The target is a DUF6894 domain-containing protein from Microvirga.

Target sequence: MRRFYFDVLDGDSFTRDDEGLELEDLNAAEAMAVGAAAEIGQYNLPKRLSPEICVRVRDEQGEPVLSVAVAMTVRRKTCADA

Starting binder sequence: SKFKVKDLNVLLILKDKDGNVIEQRFGKSKDTEVYVDDDDNLIIIIGDIIIKIKLSDVKSIKTRLVQDENGKKYLARIFTFN

Computed backbone of the complex, before any changes:
């Protein structure tokens, strides 16, 4: 088991993780970060409340080991039928 | 090894403007829906509970990955109201 720390950046809002999670390896930490980013993005991104969401993962030494960023771009066809 | 998106435990926490917990619910990510409807209401479905909140009433949303004393992991979604 290793401990990983999951900082969440949601637009201008930054939440530092001082507790961390015990996980088996980096693959498990990646799965957690992806799941968290997807869950956060599910509601923030469709309304464009935040242009980007980032989950940063740090190891026990405080070193960044991966990050997950999720962003949405909506392009609308602006055809005026009138 | 094969990358898997883990089936996350979700902990929903609703707080008033003073930080008091108004509501707390547990669920699974697969049985949880969070979205914004056409009238700018935040809709949260967790199990058989439906929560509907005007998006304008939400002061902040924070998301943290947390672990309890038994090692169980949750995606904590913390909604604070005006």
């Amino acid at each position: 088991m290793r401990r990983f720390y999951f900082d969440v950046l949601d637009g201008d809002s930054f939440t530092r993780d001082d507790e961390g999670l015990e996980l088996e390896d980096l693959n498990a930490a990646e799965a957690m970060a992806v799941g968290a980013a997807a869950e956060i993005g599910q509601y923030n991104l469709p309304k464009r409340l935040s242009p980007e969401i980032c989950v940063r993962v740090r190891d026990e030494q405080g070193e960044p080991v991966l990050s997950v960023a999720v962003a949405m771009t909506v392009r609308r066809k602006t055809c005026a039928d009138a | 090894s094969k990358f898997k998106v883990k089936d996350l435990n979700v902990l929903l926490i609703l707080k008033d403007k003073d930080g008091n917990v108004i509501e707390q619910r547990f669920g699974k990510s697969k049985d949880t829906e969070v979205y914004v409807d056409d009238d700018d209401n935040l809709i949260i479905i967790i199990g058989d509970i439906i929560i509907k909140i005007k998006l304008s009433d939400v002061k902040s949303i924070k998301t943290r990955l947390v672990q309890d004393e038994n090692g169980k992991k949750y995606l904590a979604r913390i909604f604070t109201f005006n």

All structures and binding effects described here are computed predictions rather than measurements.

## Mutant 1: V34→L and K73→I

What happens when binder strand 3 takes V34→L and strand 7 takes K73→I? The pair is predicted to improve binding. L34 rests against target Y43, as valine does. I73 keeps lysine's contacts with target L21 and M32 but gives up L23 and a hydrogen bond to the E22 backbone. An uncharged side chain may suit this nonpolar patch, though the gain cannot be assigned to either substitution here. Both enter the parent sequence, the best design so far and the basis for the next comparison.

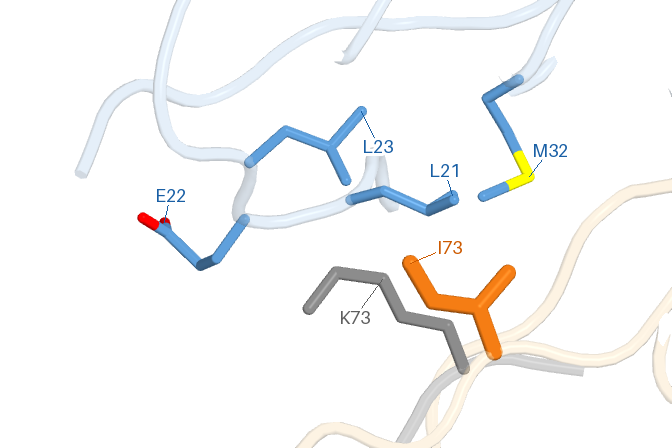
Binder K73→I is shown with the old side chain in gray, the new one in orange, and target L21, E22, L23 and M32 in blue. Each close-up shows one of several predicted models, with close polar atoms joined by dashes; only those that persist from model to model count as bonds in the text.

## Mutant 2: T32→F and L75→R

How does the binder fare with T32→F in strand 3 and L75→R in strand 7? It is a far poorer predicted binder. In the parent sequence, T32 makes a backbone hydrogen bond to target Y43, and L75 lies against target E39 and I40. The mutant cannot be placed reliably on the target, so its contacts are unknown, and either substitution could be responsible.

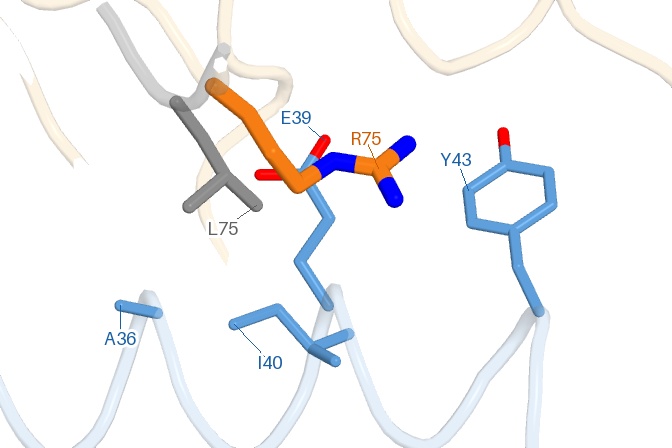
Binder L75→R is shown with target A36, E39, I40 and Y43.

## Mutant 3: I73→T and L75→R

What if L75→R is paired with its strand 7 neighbor I73→T? The predicted loss is large, again without a dependable model of the complex. Two nonpolar side chains that cover target L21, M32, E39 and I40 become polar, which plausibly disrupts a largely hydrophobic contact surface.

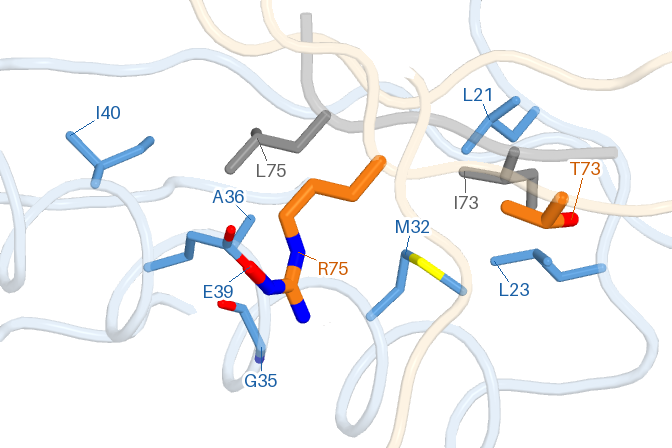
Binder I73→T and L75→R appear with target L21, L23, M32, A36, E39 and I40.

## Mutant 4: E33→M and T63→S

What do E33→M in strand 3 and T63→S in strand 6 do together? They are computed to be strongly favorable. Binder residue 33 still only grazes target Y43, and residue 63 still meets target I40, while binder L75 regains a contact with target A36 that mutant 1 loses. These small changes do not explain so large a gain or show which substitution supplies it. Both join the parent sequence.

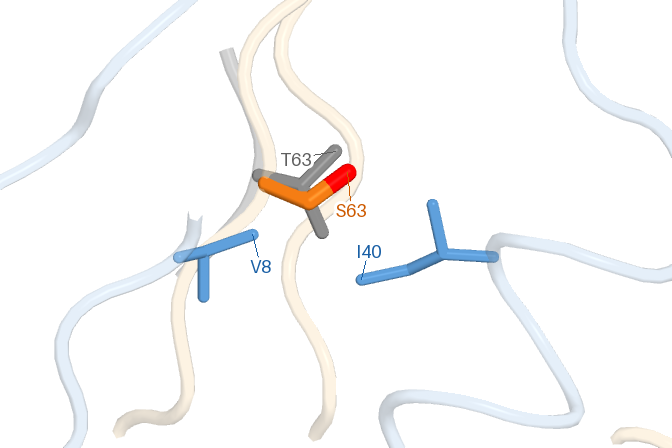
Binder T63→S is shown with target V8 and I40.

## Mutant 5: L34→Y

How does an aromatic ring in strand 3, through L34→Y, affect the design? It is predicted to impair binding. Leucine now touches target Y43 and L45. Tyrosine keeps Y43, reaches target Q42 and hydrogen-bonds to E39, but loses L45, and the backbone hydrogen bond from binder T32 to target Y43 disappears. The new contacts apparently fail to repay those losses, and L34 stays.

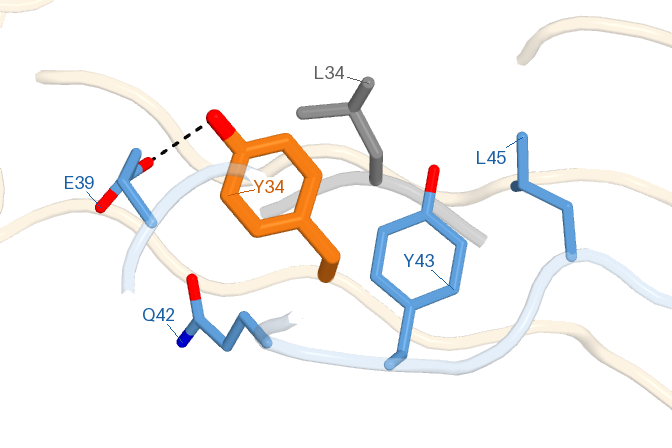
Binder L34→Y appears with target E39, Q42, Y43 and L45.

## Mutant 6: L75→R

What does L75→R do on its own? It brings a large predicted loss, and no reliable binding arrangement emerges. Leucine sits against A36, E39 and I40 of the target helix. Although arginine could in principle pair with E39, its long, charged side chain probably fits badly beside A36 and I40. This substitution could be enough to account for mutants 2 and 3, leaving the effects of T32→F and I73→T unresolved.

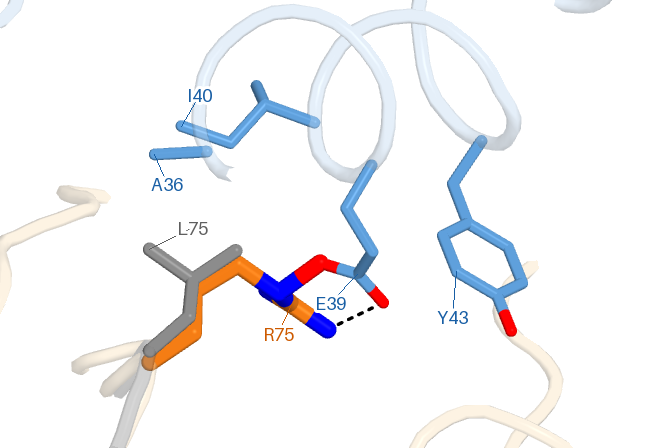
Binder L75→R is drawn beside target A36, E39, I40 and Y43.

## Mutant 7: V10→A

What follows from V10→A in strand 1? The substitution is computed to be unfavorable. Valine only brushes target E39, alanine has no consistent target contact, and binder L75 loses target A36. A salt bridge between binder R64 and target D17 appears without offsetting the loss. Valine may matter partly by supporting the binder's sheet, since it favors strands more than alanine does.

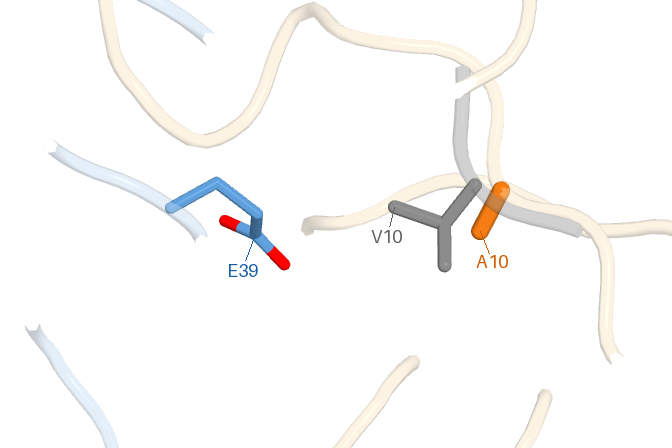
Binder V10→A is shown with target E39.

## Mutant 8: K62→L and S63→N

How does strand 6 respond to K62→L with S63→N? The pair is predicted to be very harmful. Residue 62 remains peripheral, near target T15. N63 keeps target I40 and adds a hydrogen bond to target D10, but binder L34 loses target L45 and binder Q67 no longer packs against target E22. The larger asparagine may nudge the interface out of place, though its effect cannot be separated from that of K62→L.

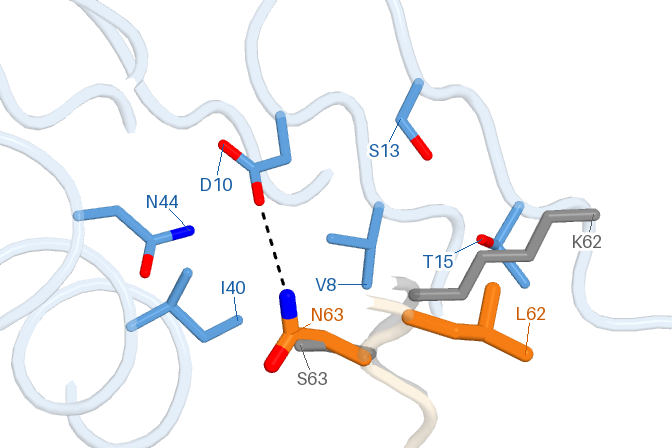
Binder K62→L and S63→N appear with target V8, D10, S13, T15, I40 and N44.

## Mutant 9: T32→V

What comes of T32→V, which trades a hydroxyl for a methyl group in strand 3? The mutant is a better predicted binder. The backbone hydrogen bond to target Y43 persists, and binder V58 gains one to target R48. Valine keeps threonine's branched shape while shedding its polarity, which may help the binder settle against this target loop. V32 is carried into the parent sequence.

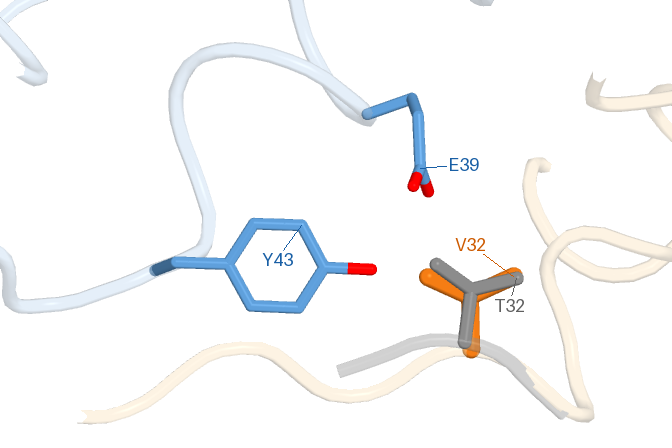
Binder T32→V is shown with target E39 and Y43.

## Mutant 10: R77→M

What is the effect of removing a charge from strand 7 with R77→M? It is predicted to impair binding severely. Arginine leans on target I40, whereas the methionine mutant yields no trustworthy placement. That contact alone does not explain the result, since methionine is also well suited to nonpolar packing. The positive charge may be useful near acidic target residues such as E39.

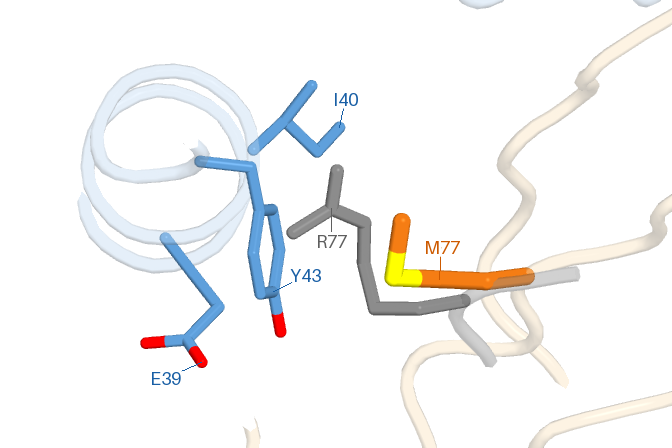
Binder R77→M appears with target E39, I40 and Y43.

## Mutant 11: V10→N and S60→I

How do V10→N in strand 1 and S60→I in strand 6 compare with the parent sequence? They give a large predicted loss. V10 now packs against target E39, which asparagine only skims, and I60 loses serine's light touch on target L49. Some contacts form elsewhere, but binder L55 and V58 both lose backbone hydrogen bonds to target R48. The result fits a preference for valine at position 10, although S60→I may share the cost.

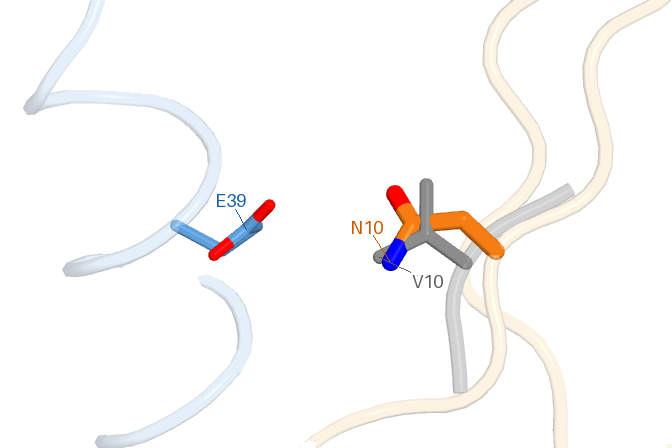
Binder V10→N is shown with target E39.

## Mutant 12: L8→A and M33→F

What happens when the loop substitution L8→A accompanies M33→F in strand 3? The combination is computed to be strongly unfavorable. A8 loses leucine's packing against target E39, and F33 meets target Y43 more lightly than methionine does. Binder V10, L55 and L75 also lose their respective contacts with target E39, P46 and A36, suggesting a looser fit across the interface.

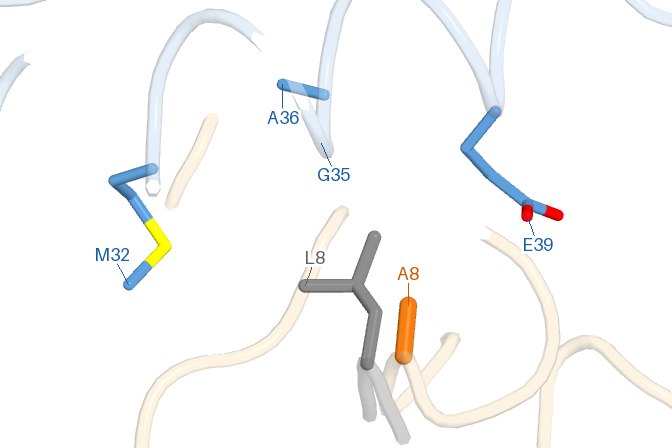
Binder L8→A appears with target M32, G35, A36 and E39.

## Mutant 13: Q67→L

What does a nonpolar replacement in strand 6, Q67→L, produce? The result is a much poorer predicted binder. Glutamine lies along target L21 and E22 and hydrogen-bonds to the E22 backbone. Leucine's side chain cannot make that bond and retains only a glancing contact with L21. The amide probably anchors this part of the binder to the target strand.

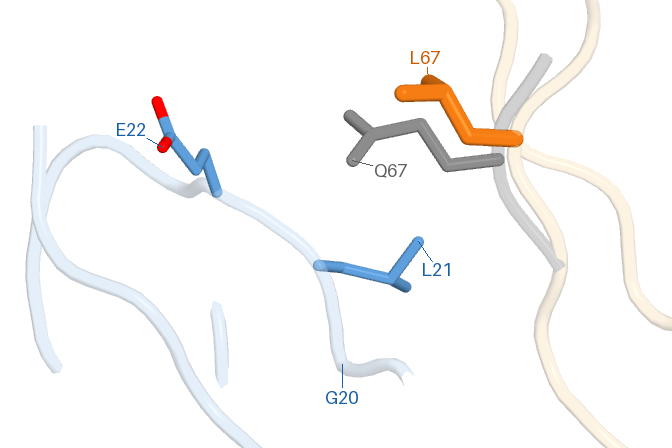
Binder Q67→L is shown with target G20, L21 and E22.

## Mutant 14: L34→V

What if L34→V restores the starting residue in strand 3? A large predicted loss follows. Valine keeps target Y43 but, being shorter, misses L45. Binder V36 and L55 lose target P46, and binder S29 loses its hydrogen bond to target E39. This isolates the value of leucine in the current parent sequence and suggests that it contributes to the gain in mutant 1.

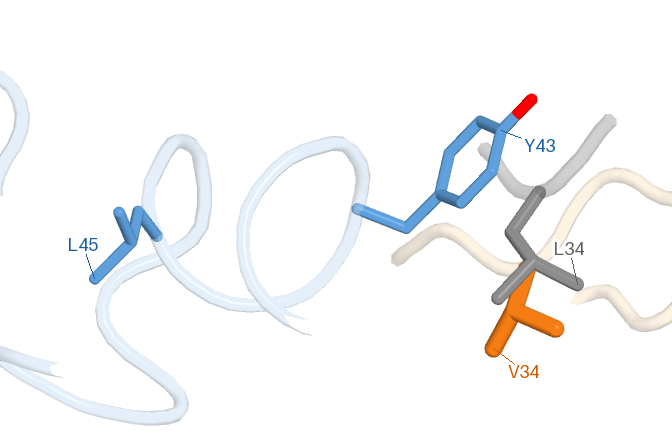
Binder L34→V appears with target Y43 and L45.

## Mutant 15: L8→A

How does L8→A behave with M33 left in place? It is predicted to be harmful, though less so than mutant 12. Alanine scarcely reaches target E39, and binder V10, L55 and L75 lose the same contacts as in that mutant. Leucine's bulk seems to help seat the binder on the target helix. The comparison also implies that M33→F adds a penalty, at least alongside A8.

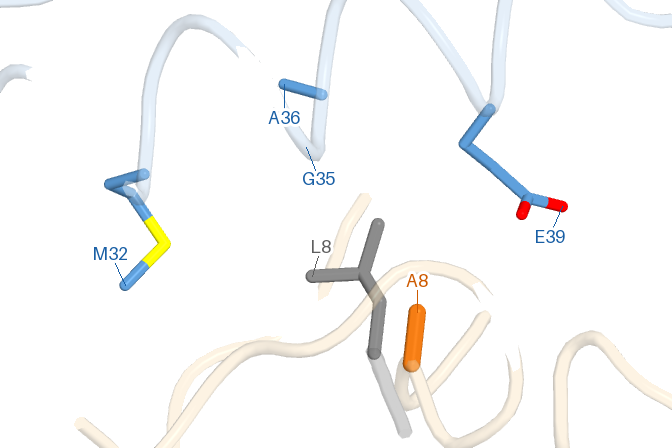
Binder L8→A is drawn beside target M32, G35, A36 and E39.

## Mutant 16: L34→I

What does L34→I, a change of shape at constant size, do in strand 3? It is computed to be highly unfavorable. Like valine, isoleucine touches target Y43 but not L45. Binder M33 also loses target Y43, and hydrogen bonds from binder S29 to target E39 and from binder L55 to target R48 vanish. Leucine branches farther from the backbone, which may let it span both Y43 and L45.

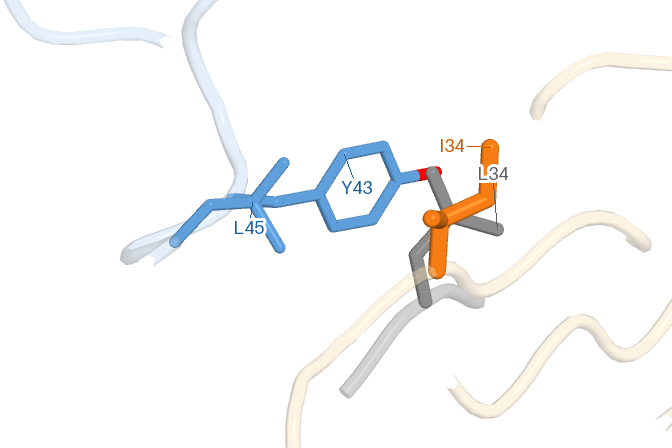
Binder L34→I is shown with target Y43 and L45.

## Mutant 17: L34→P

How does the design fare with L34→P? Proline is predicted to impair binding greatly. It keeps target Y43 and loses L45, and the binder shifts on the target. Despite some new contacts, binder V32 loses its backbone hydrogen bond to Y43 and binder M33 its packing there. Proline constrains the backbone and lacks an amide hydrogen, so it probably distorts strand 3.

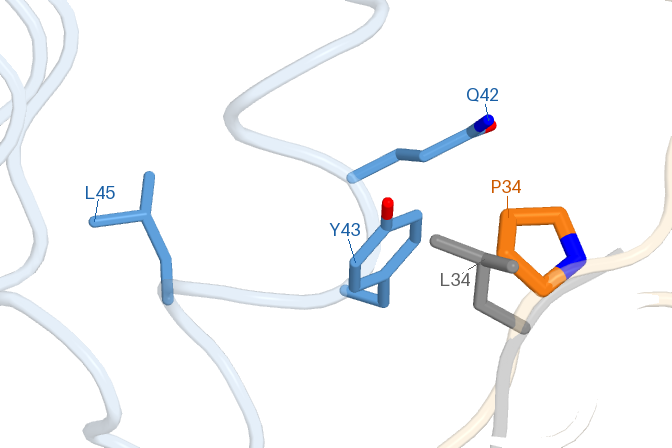
Binder L34→P appears with target Q42, Y43 and L45.

## What the target wants from a binder

The best design overall is mutant 9, a far better predicted binder than the start. It carries T32→V, E33→M, V34→L, T63→S and K73→I.

Final binder sequence: SKFKVKDLNVLLILKDKDGNVIEQRFGKSKDVMLYVDDDDNLIIIIGDIIIKIKLSDVKSIKSRLVQDENGKIYLARIFTFN

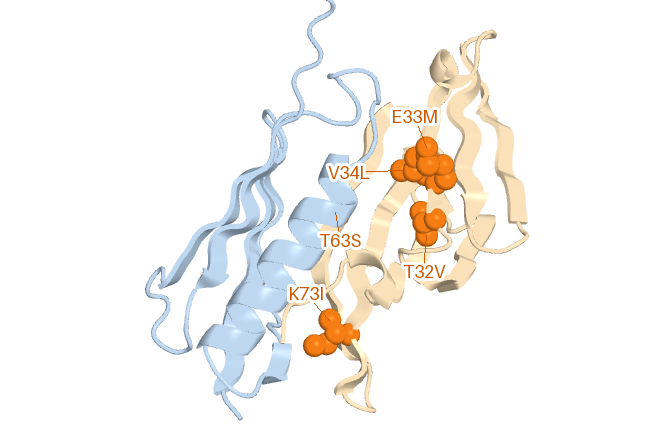
The final complex is shown with the target in pale blue, the binder in pale orange and the side chains that differ from the start as orange spheres.

The predictions favor a nonpolar binder surface, formed by L65, I73 and L75, over target F6, L21, L23, M32, A36 and I40. Around it they favor specific polar residues: glutamine at binder position 67 to bond with the target E22 backbone, and arginine at 77 beside target I40. The best model also has a small serine at 63 against target I40 and a salt bridge from binder R64 to target D17. Near target E39, binder L8 and V10 are preferred to alanine.

At the target loop from Y43 to L49, the predictions favor leucine at binder position 34, the only residue tried there that reaches both Y43 and L45. Valine is preferred to threonine at 32, and backbone hydrogen bonds link binder V32 to target Y43 and binder L55 and V58 to target R48. Methionine at 33 is favored as a pair with S63.

The substitutions to avoid, by these predictions, are arginine at binder position 75, leucine at 67, methionine at 77, alanine at 8 or 10, and tyrosine, valine, isoleucine or proline at 34. An added hydrogen bond, as with binder Y34 or N63, does not ensure a predicted gain when existing packing is lost.